# Side-chain changes in an antibody against the FDX-ACB domain

A leucine set among the glutamates of a helix is the most distinctive residue of this site, which also includes a second helix and nearby loops. The target is the FDX-ACB domain of the phenylalanine--tRNA ligase beta subunit from Shouchella clausii, and the binder is an antibody Fv.

Target sequence: PRYPAITRDMALVVSKETTAAELMAIIREAGGELLETVSIFDVYEGEHMESGKKSIAFSLTYRHAERTLTDEEASLAHEGIVAEVQKQTGAVLR

Starting Fv: VH: EVKLEESGGGLVQPGGSMKLSCAASGFAFSSSAMDWVRQSPEKGLEWVAEIGTARLGYAIHYAESVKGRFTVSRDDSKSSVYLQMNSLRAEDTGIYYCSGYRGLYWGQGTLVTVSA VL: QVVLTQSPGIMSASPGEKVTITCSASSSVNLIYWFQQKPGTSPKLWIYSTSKLVSGVPARFRGSGSGTSYSLTISRMEAEDAATYYCQQRSIVPVTFGGGTKLEIK

Folding the sequences together gives this model.
């Protein structure tokens, strides 16, 4: 049987030189088995951003193959991904 | 249910060596970075080491106080994490815990006593 | 490394009193984690991501703060809340803990 998924959002402020593809690759590597999907649902590069920066929002879906994830497990896995992205890219969580 | 069980602690002389093991079950072990944390009355809780997942190249970090003396490793096929401790000192005395999921899960700890 | 300074080191509270424990970081961190530990047992994650309660933690607990200043608050002290509380940051390696706050019931 397929167990329920849990979705969490992550919005990052990054250098304009950092590509969405780079971020997606880091997220997928850091997410491991529990991260089922990652998708972008917003990108903002408008005049209200700091010079040289952009904002990218992601939706991350988590699922365990053999049991229902708890909210804590999903949230802590999510925080681990955020930490790794920040470490590798200098992104700031929005 | 989730279980972490440390083993391998005991009495050892200064300068000696000891290897701790932690067997895990009940959670997605291969998707979790694992930590070793120790506790003593003098210093409270002190983080010792972290080992990341295979997807992140088993990235390893150590506390400065143990760098060069301790080696953390993991075997995902056995759902186990290990801590090799060399050149032990009196200040390494304490209860050693393994911890997963950024502190959501803890073992019961194993006592390491370093005394002449 | 980031030094977490907890205050007070020890305190007592009567049933029903409001309790506040602080955790001050030597440099800015993103999130703080709180652990509860009773004698003879392992630490338990109590509050994660600064303000989120682990399932089963009573609603009287609250975490708050940002930057360098964080707190754990109990709105009305209960006898079962007597324990040692530790804060932890994982934003900057090495991971560090506060020195602990021993909370006793009067």
């Amino acid at each position: 049987p397929r167990y329920p998924a849990i979705t969490r959002d992550m919005a990052l402020v990054v250098s304009k030189e950092t590509t969405a593809a780079e971020l997606m690759a880091i997220i997928r590597e850091a997410g491991g088995e529990l991260l089922e999907t990652v998708s972008i649902f917003d990108v903002y590069e408008g005049e209200h951003m700091e010079s040289g920066k952009k904002s990218i929002a992601f939706s991350l879906t988590y699922r365990h193959a053999e049991r229902t994830l708890t909210d804590e497990e999903a949230s802590l896995a999510h925080e681990g991904i955020v930490a790794e992205v920040q470490k590798q890219t200098g992104a700031v969580l929005r | 249910e989730v279980k972490l069980e440390e083993s391998g602690g005991g009495l050892v002389q200064p300068g000696g060596s000891m290897k701790l093991s932690c067997a895990a079950s009940g959670f997605a072990f291969s998707s979790s970075a694992m930590d070793w944390v120790r506790q003593s009355p003098e210093k409270g809780l002190e983080w010792v080491a972290e080992i990341g997942t295979a997807r992140l190249g088993y990235a390893i970090h150590y506390a400065e106080s143990v760098k060069g003396r301790f080696t953390v490793s993991r075997d995902d096929s056995k759902s186990s994490v290990y801590l090799q401790m060399n050149s032990l000192r009196a200040e390494d005395t304490g209860i050693y815990y393994c911890s997963g999921y950024r502190g959501l899960y803890w073992g019961q700890g194993t006592l390491v006593t370093v005394s002449a | 490394q980031v030094v977490l300074t907890q205050s007070p080191g020890i305190m007592s509270a009567s049933p029903g009193e409001k309790v506040t424990i602080t955790c001050s970081a030597s440099s800015s961190v993103n999130l703080i984690y709180w652990f509860q530990q009773k004698p003879g047992t392992s630490p338990k994650l109590w509050i994660y991501s600064t303000s989120k309660l682990v399932s089963g933690v009573p609603a009287r607990f609250r975490g708050s703060g940002s930057g360098t200043s964080y707190s754990l608050t109990i709105s009305r002290m209960e006898a079962e809340d007597a324990a040692t509380y530790y804060c932890q940051q994982r934003s900057i390696v090495p991971v560090t803990f506060g020195g602990g706050t021993k909370l006793e019931i009067k």

All structures and binding changes here are computed, not measured. Numbering is sequential along each chain. Each mutant is compared with its parent, the best design so far.

## 1. Heavy-chain arginine 102 to lysine

The predicted consequence of changing heavy-chain arginine 102 to lysine is greatly weakened binding. In the parent, this CDR-H3 arginine lies against the target's Leu76, Glu79 and Gly80. The mutant cannot be placed reliably, suggesting that positive charge alone is insufficient.

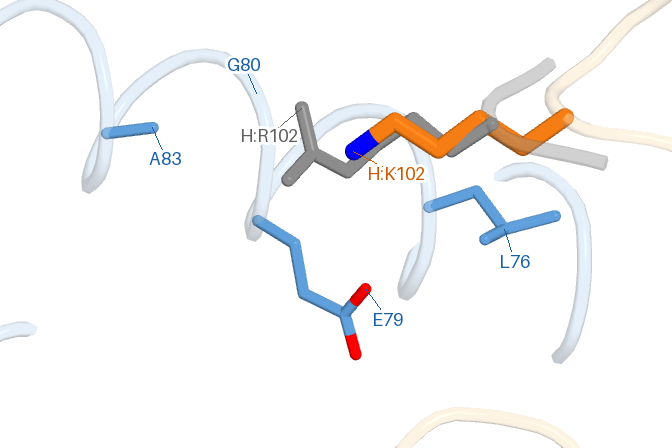
Heavy-chain arginine 102 (gray) to lysine (orange), with target Leu76, Glu79, Gly80 and Ala83 in blue. Throughout, dashed lines are the polar contacts of just the one model drawn; the text counts only contacts that most of the models share.

## 2. Heavy-chain tyrosine 105 to arginine

Once heavy-chain tyrosine 105 becomes arginine, the Fv is a much weaker predicted binder. The tyrosine both rests against and hydrogen-bonds to target Glu73. Arginine offers a complementary charge but yields no dependable complex, so the ring's shape may matter.

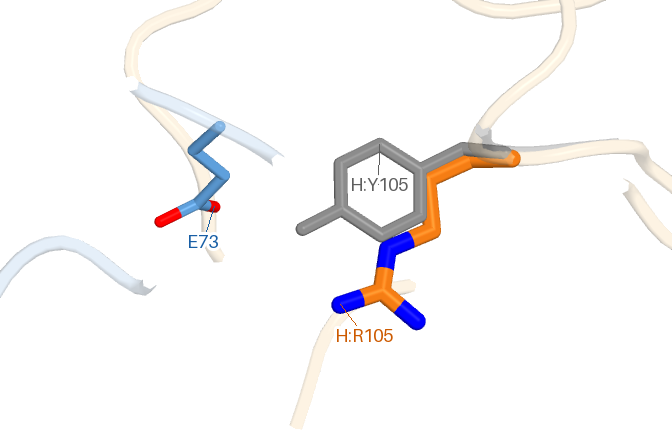
Heavy-chain tyrosine 105 to arginine beside target Glu73, with the mutant overlaid on the parent's pose.

## 3. Heavy-chain arginine 102 to glutamine

Changing heavy-chain arginine 102 to glutamine probably leaves the Fv binding far less tightly. No trustworthy structure emerges. Glutamine is polar but shorter and neutral, and may fail to cover target Leu76, Glu79 and Gly80.

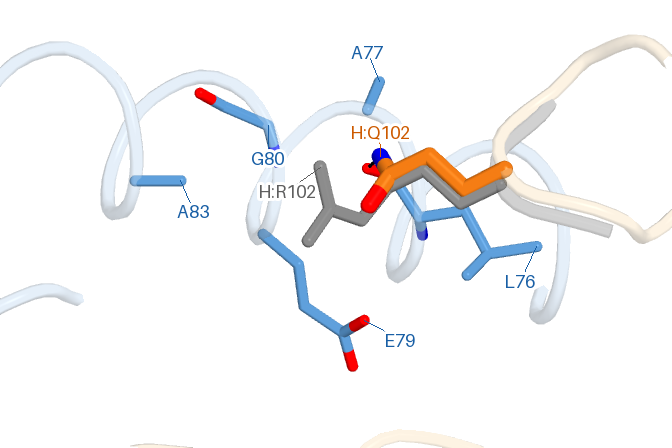
Heavy-chain arginine 102 to glutamine, near target Leu76, Glu79 and Gly80.

## 4. Heavy-chain arginine 102 to proline

For heavy-chain arginine 102 to proline, the prediction is a large loss in affinity. The mutant's placement is uncertain. Proline lacks arginine's reach along the target helix and may also distort CDR-H3.

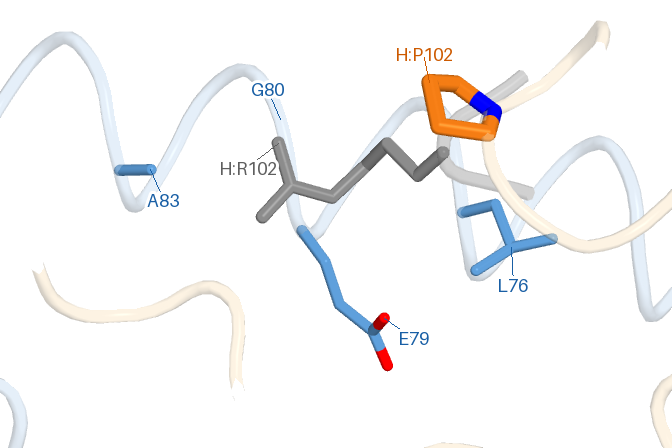
Heavy-chain arginine 102 to proline, near target Leu76, Glu79 and Gly80.

## 5. Heavy-chain serine 31 to arginine

With heavy-chain serine 31 changed to arginine, modelled binding gets much worse. The CDR-H1 serine hydrogen-bonds to the backbone of target Glu33. Arginine gives no reliable complex, perhaps because it is too bulky so close to that loop.

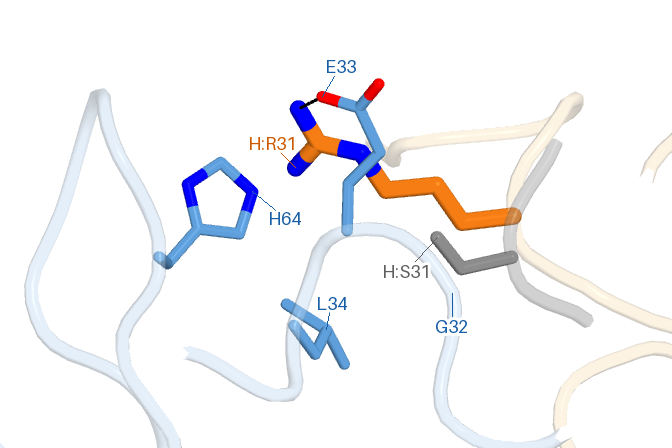
Heavy-chain serine 31 to arginine, near target Gly32, Glu33, Leu34 and His64.

## 6. Light-chain tyrosine 48 to tryptophan

By the model's reckoning, changing light-chain tyrosine 48 to tryptophan makes a far weaker binder than the parent. This framework tyrosine sits against target Glu72, Ser75 and Leu76. The mutant's binding mode is unresolved, and the larger ring may not fit.

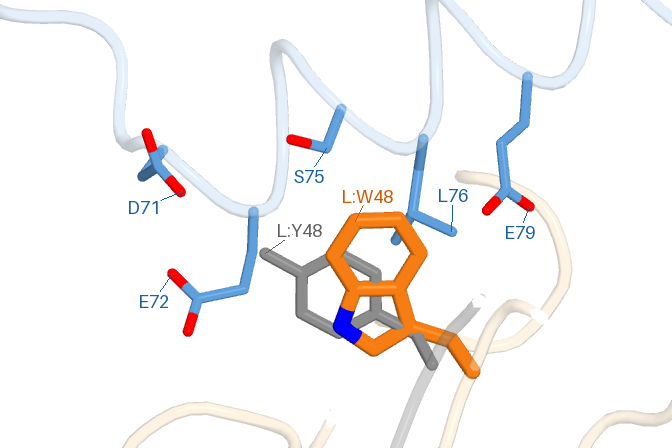
Light-chain tyrosine 48 to tryptophan, near target Glu72, Ser75 and Leu76.

## 7. Heavy-chain leucine 104 to glycine

The computed consequence of heavy-chain leucine 104 to glycine is severely weakened binding. The leucine covers target Glu72, Glu73 and Leu76. Glycine, which gives no credible complex, presumably leaves a gap and loosens the loop.

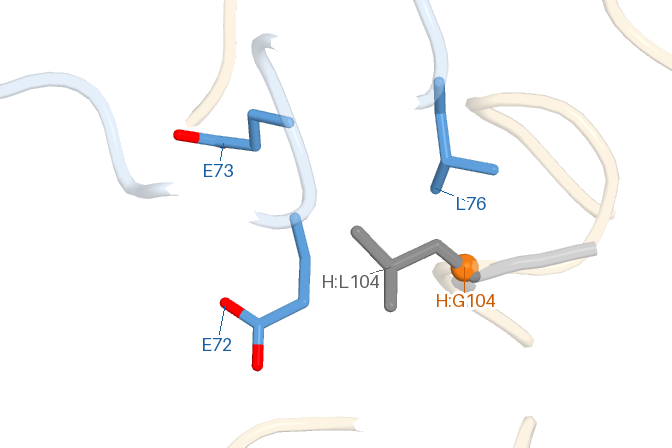
Heavy-chain leucine 104 to glycine, near target Glu72, Glu73 and Leu76.

## 8. Heavy-chain phenylalanine 27 to tyrosine, light-chain tyrosine 48 to alanine

Once heavy-chain phenylalanine 27 becomes tyrosine and light-chain tyrosine 48 becomes alanine, predicted binding is far weaker. The phenylalanine only grazes target Arg67 and Glu73, whereas alanine removes a ring lying against the helix. With two changes and no reliable structure, the cause cannot be assigned.

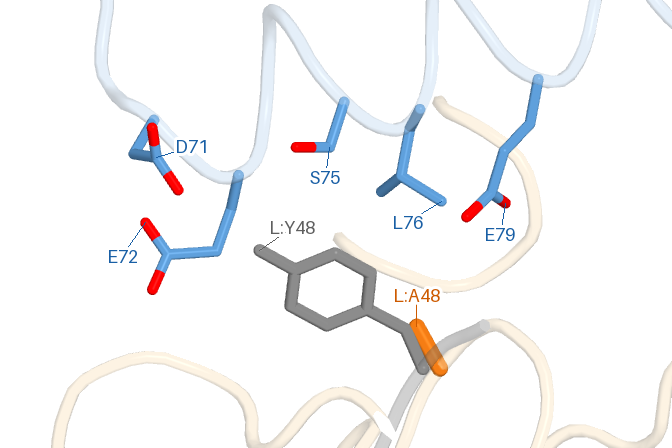
Light-chain tyrosine 48 to alanine, near target Glu72, Ser75 and Leu76.

## 9. Heavy-chain arginine 102 and light-chain asparagine 30 to tyrosine

Changing both heavy-chain arginine 102 and light-chain asparagine 30 to tyrosine probably leaves the Fv binding much less tightly. Rigid rings replace the arginine along the helix and a hydrogen-bond partner of target Gln86. The complex is uncertain, and either change could be responsible.

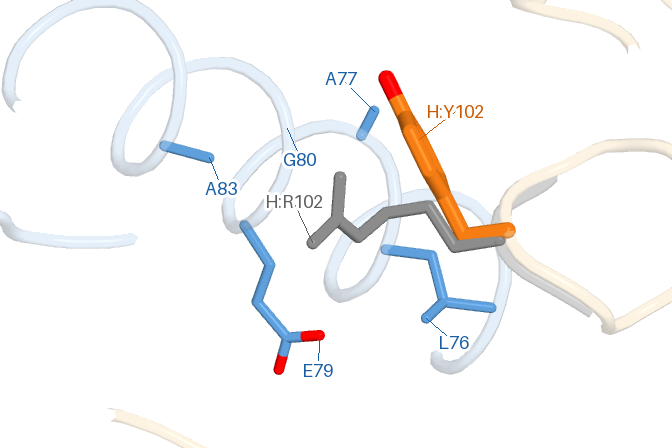
Heavy-chain arginine 102 to tyrosine, near target Leu76, Glu79 and Gly80.

## 10. Heavy-chain leucine 56 to alanine

For heavy-chain leucine 56 to alanine, the model indicates a large loss in affinity. This CDR-H2 leucine spans both target helices, touching Glu29, Ala30 and Glu84. Alanine is probably too short to do so, and the mutant finds no convincing placement.

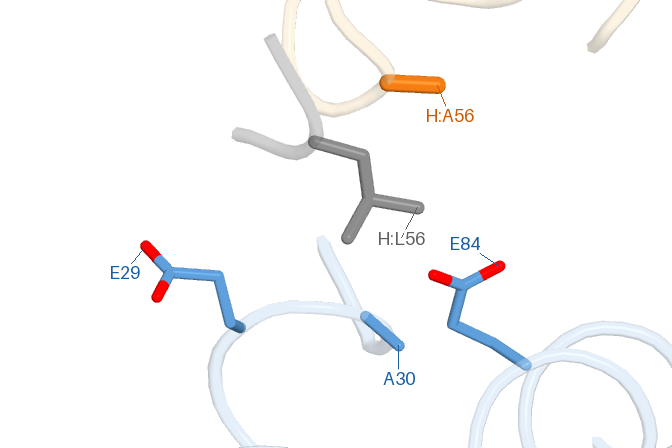
Heavy-chain leucine 56 to alanine, near target Glu29, Ala30 and Glu84.

## 11. Heavy-chain serine 31 to aspartate, light-chain asparagine 30 to glutamine

With heavy-chain serine 31 changed to aspartate and light-chain asparagine 30 to glutamine, predicted binding gets better. Aspartate keeps the hydrogen bond to the backbone of target Glu33 and adds packing against Gly32 and Glu33, despite the nearby like charge. Glutamine loses the bond to target Gln86, and some other heavy-chain contacts lapse. The added packing may compensate, but neither change is tested alone. This mutant becomes the parent.

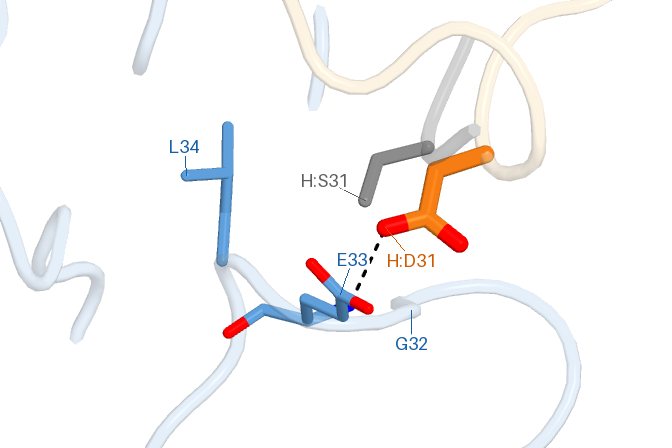
Heavy-chain serine 31 to aspartate, near target Gly32, Glu33 and Leu34.

## 12. Light-chain tyrosine 48 to arginine

By the model's reckoning, light-chain tyrosine 48 to arginine gives a much weaker binder than the parent. Although target Glu72 is close, no dependable complex forms. Taken with the tryptophan result, this suggests a space closely fitted to tyrosine.

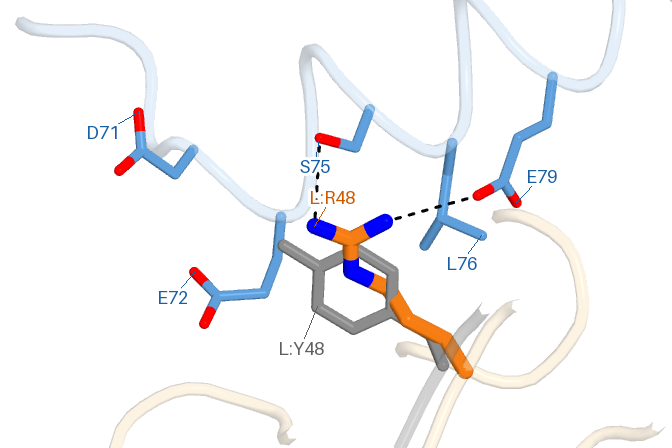
Light-chain tyrosine 48 to arginine, near target Glu72, Ser75 and Leu76.

## 13. Heavy-chain aspartate 31 to threonine, light-chain serine 55 to arginine

The predicted consequence of heavy-chain aspartate 31 to threonine with light-chain serine 55 to arginine is greatly weakened binding. Threonine touches target Glu33 and Leu34 but loses the backbone hydrogen bond. Arginine trades serine's side-chain hydrogen bond to target Glu72 for a salt bridge, and several contacts return elsewhere. The lost bonds may matter, but the contacts hardly explain so large a fall.

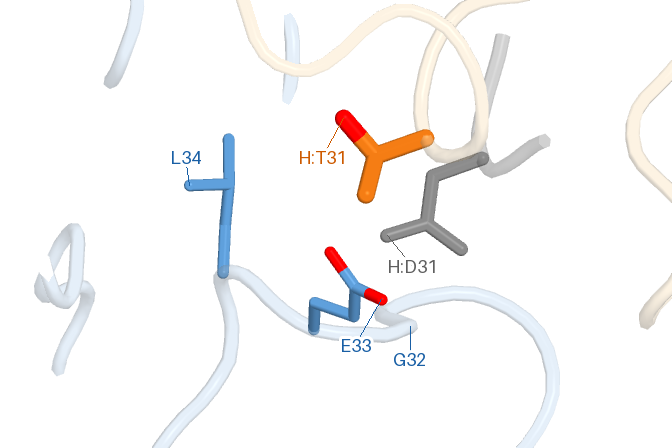
Heavy-chain aspartate 31 to threonine, near target Gly32, Glu33 and Leu34.

## 14. Heavy-chain arginine 55 to asparagine, light-chain lysine 52 to arginine

Once heavy-chain arginine 55 becomes asparagine and light-chain lysine 52 becomes arginine, modelled binding is neither tighter nor weaker. Asparagine replaces packing against target Glu29 and Gly32 with hydrogen bonds to the backbone of Glu29 and Ala30. The light-chain position, formerly brushing target Ser75, now brings its charge near target Arg8. Gains and losses may cancel, and the parent is retained.

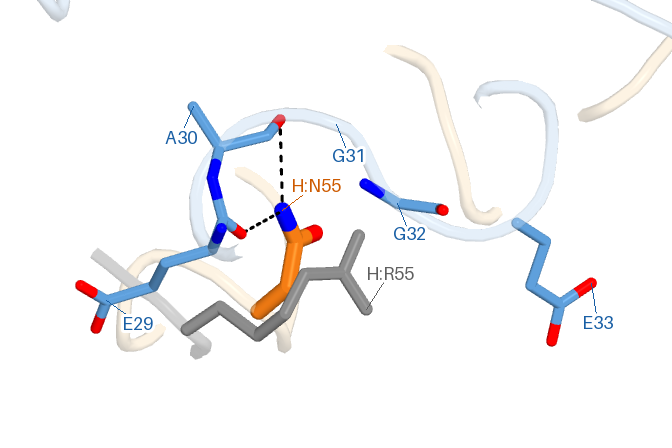
Heavy-chain arginine 55 to asparagine, near target Glu29, Ala30 and Gly32.

## 15. Light-chain serine 49 to aspartate

Changing light-chain serine 49 to aspartate probably leaves the Fv binding less tightly. Serine hydrogen-bonds to target Glu79. Aspartate still touches that residue but loses the bond, and the two carboxylates presumably repel.

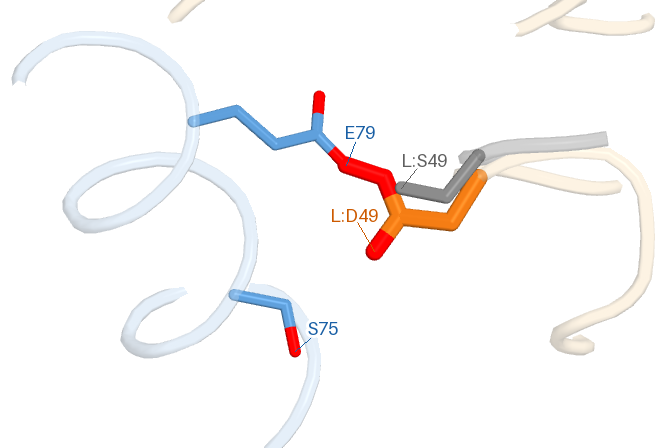
Light-chain serine 49 to aspartate, near target Ser75 and Glu79.

## 16. Heavy-chain arginine 55 to lysine

For heavy-chain arginine 55 to lysine, the prediction is a loss in affinity. Lysine stays against target Glu29 but leaves Gly32. Unlike asparagine, it forms no backbone hydrogen bonds in exchange, which may explain the decline.

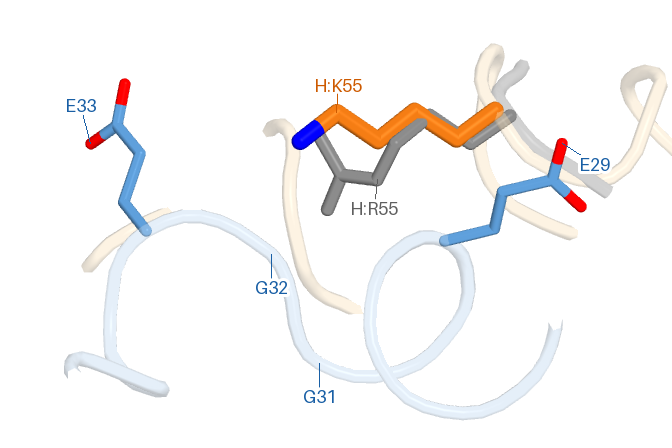
Heavy-chain arginine 55 to lysine, near target Glu29 and Gly32.

## 17. Heavy-chain tyrosine 101 to leucine

With heavy-chain tyrosine 101 changed to leucine, computed binding gets much better. Tyrosine touches target Leu34, Glu73 and Leu76 and hydrogen-bonds to the Glu73 backbone. Leucine gives up that bond and Leu34, settling against Glu73, Leu76 and Ala77. The compact nonpolar side chain may let the loops seat better: heavy-chain Arg102 gains a salt bridge to target Glu79, and heavy-chain Gly26 and Ala28 regain target Arg67 and Leu34, respectively. The change is carried forward.

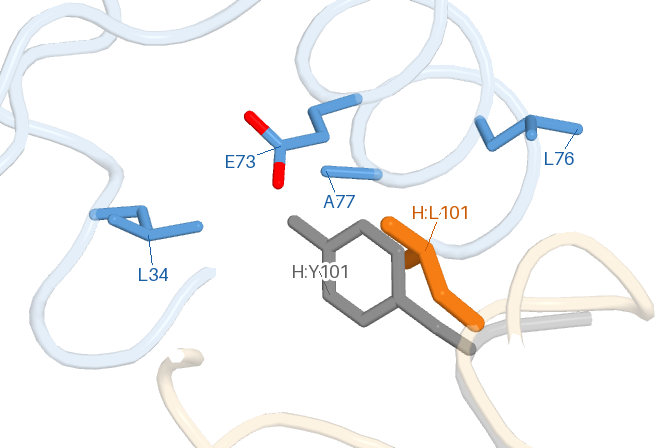
Heavy-chain tyrosine 101 to leucine, near target Leu34, Glu73, Leu76 and Ala77.

## 18. Heavy-chain alanine 28 to valine

By the model's reckoning, heavy-chain alanine 28 to valine gives a stronger binder than the parent. Alanine touches only target Leu34, while valine also reaches Glu33, plausibly filling spare room beside the loop. The change is kept.

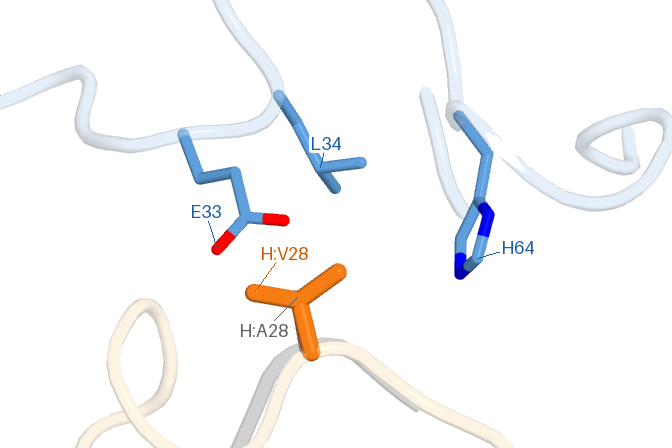
Heavy-chain alanine 28 to valine, near target Glu33, Leu34 and His64.

## The resulting design and what the target favors

Mutant 18 is the best design, with a confidently modelled interface and far better predicted binding than the start. It carries heavy-chain Val28, Asp31 and Leu101 and light-chain Gln30.

Final Fv: VH: EVKLEESGGGLVQPGGSMKLSCAASGFVFSDSAMDWVRQSPEKGLEWVAEIGTARLGYAIHYAESVKGRFTVSRDDSKSSVYLQMNSLRAEDTGIYYCSGLRGLYWGQGTLVTVSA VL: QVVLTQSPGIMSASPGEKVTITCSASSSVQLIYWFQQKPGTSPKLWIYSTSKLVSGVPARFRGSGSGTSYSLTISRMEAEDAATYYCQQRSIVPVTFGGGTKLEIK

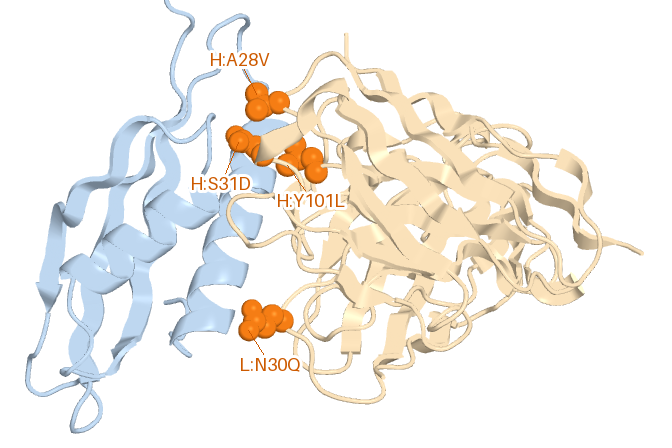
The final complex, with the target pale blue, the binder pale orange and the changed side chains as orange spheres.

The predictions favor close packing around target Leu76, supplied by leucines at heavy-chain 101 and 104, arginine at heavy-chain 102 and tyrosine at light-chain 48. Heavy-chain Leu56 extends that packing across both helices. The helical glutamates appear well served by neutral hydrogen-bond donors: heavy-chain Tyr105 for Glu73, light-chain Tyr33 and Ser49 for Glu79, and light-chain Ser55 for Glu72.

Along target residues 29 to 34, the model favors valine at heavy-chain 28 and side chains that bond to the backbone: aspartate at heavy-chain 31 and arginine, or possibly asparagine, at heavy-chain 55. It disfavors trimming heavy-chain leucines 56 and 104, substituting lysine for the heavy-chain arginines at 55 and 102, and placing a carboxylate at light-chain 49. Although the site is acidic, no mutant that introduces an arginine improves predicted binding, so fit appears a better guide than charge.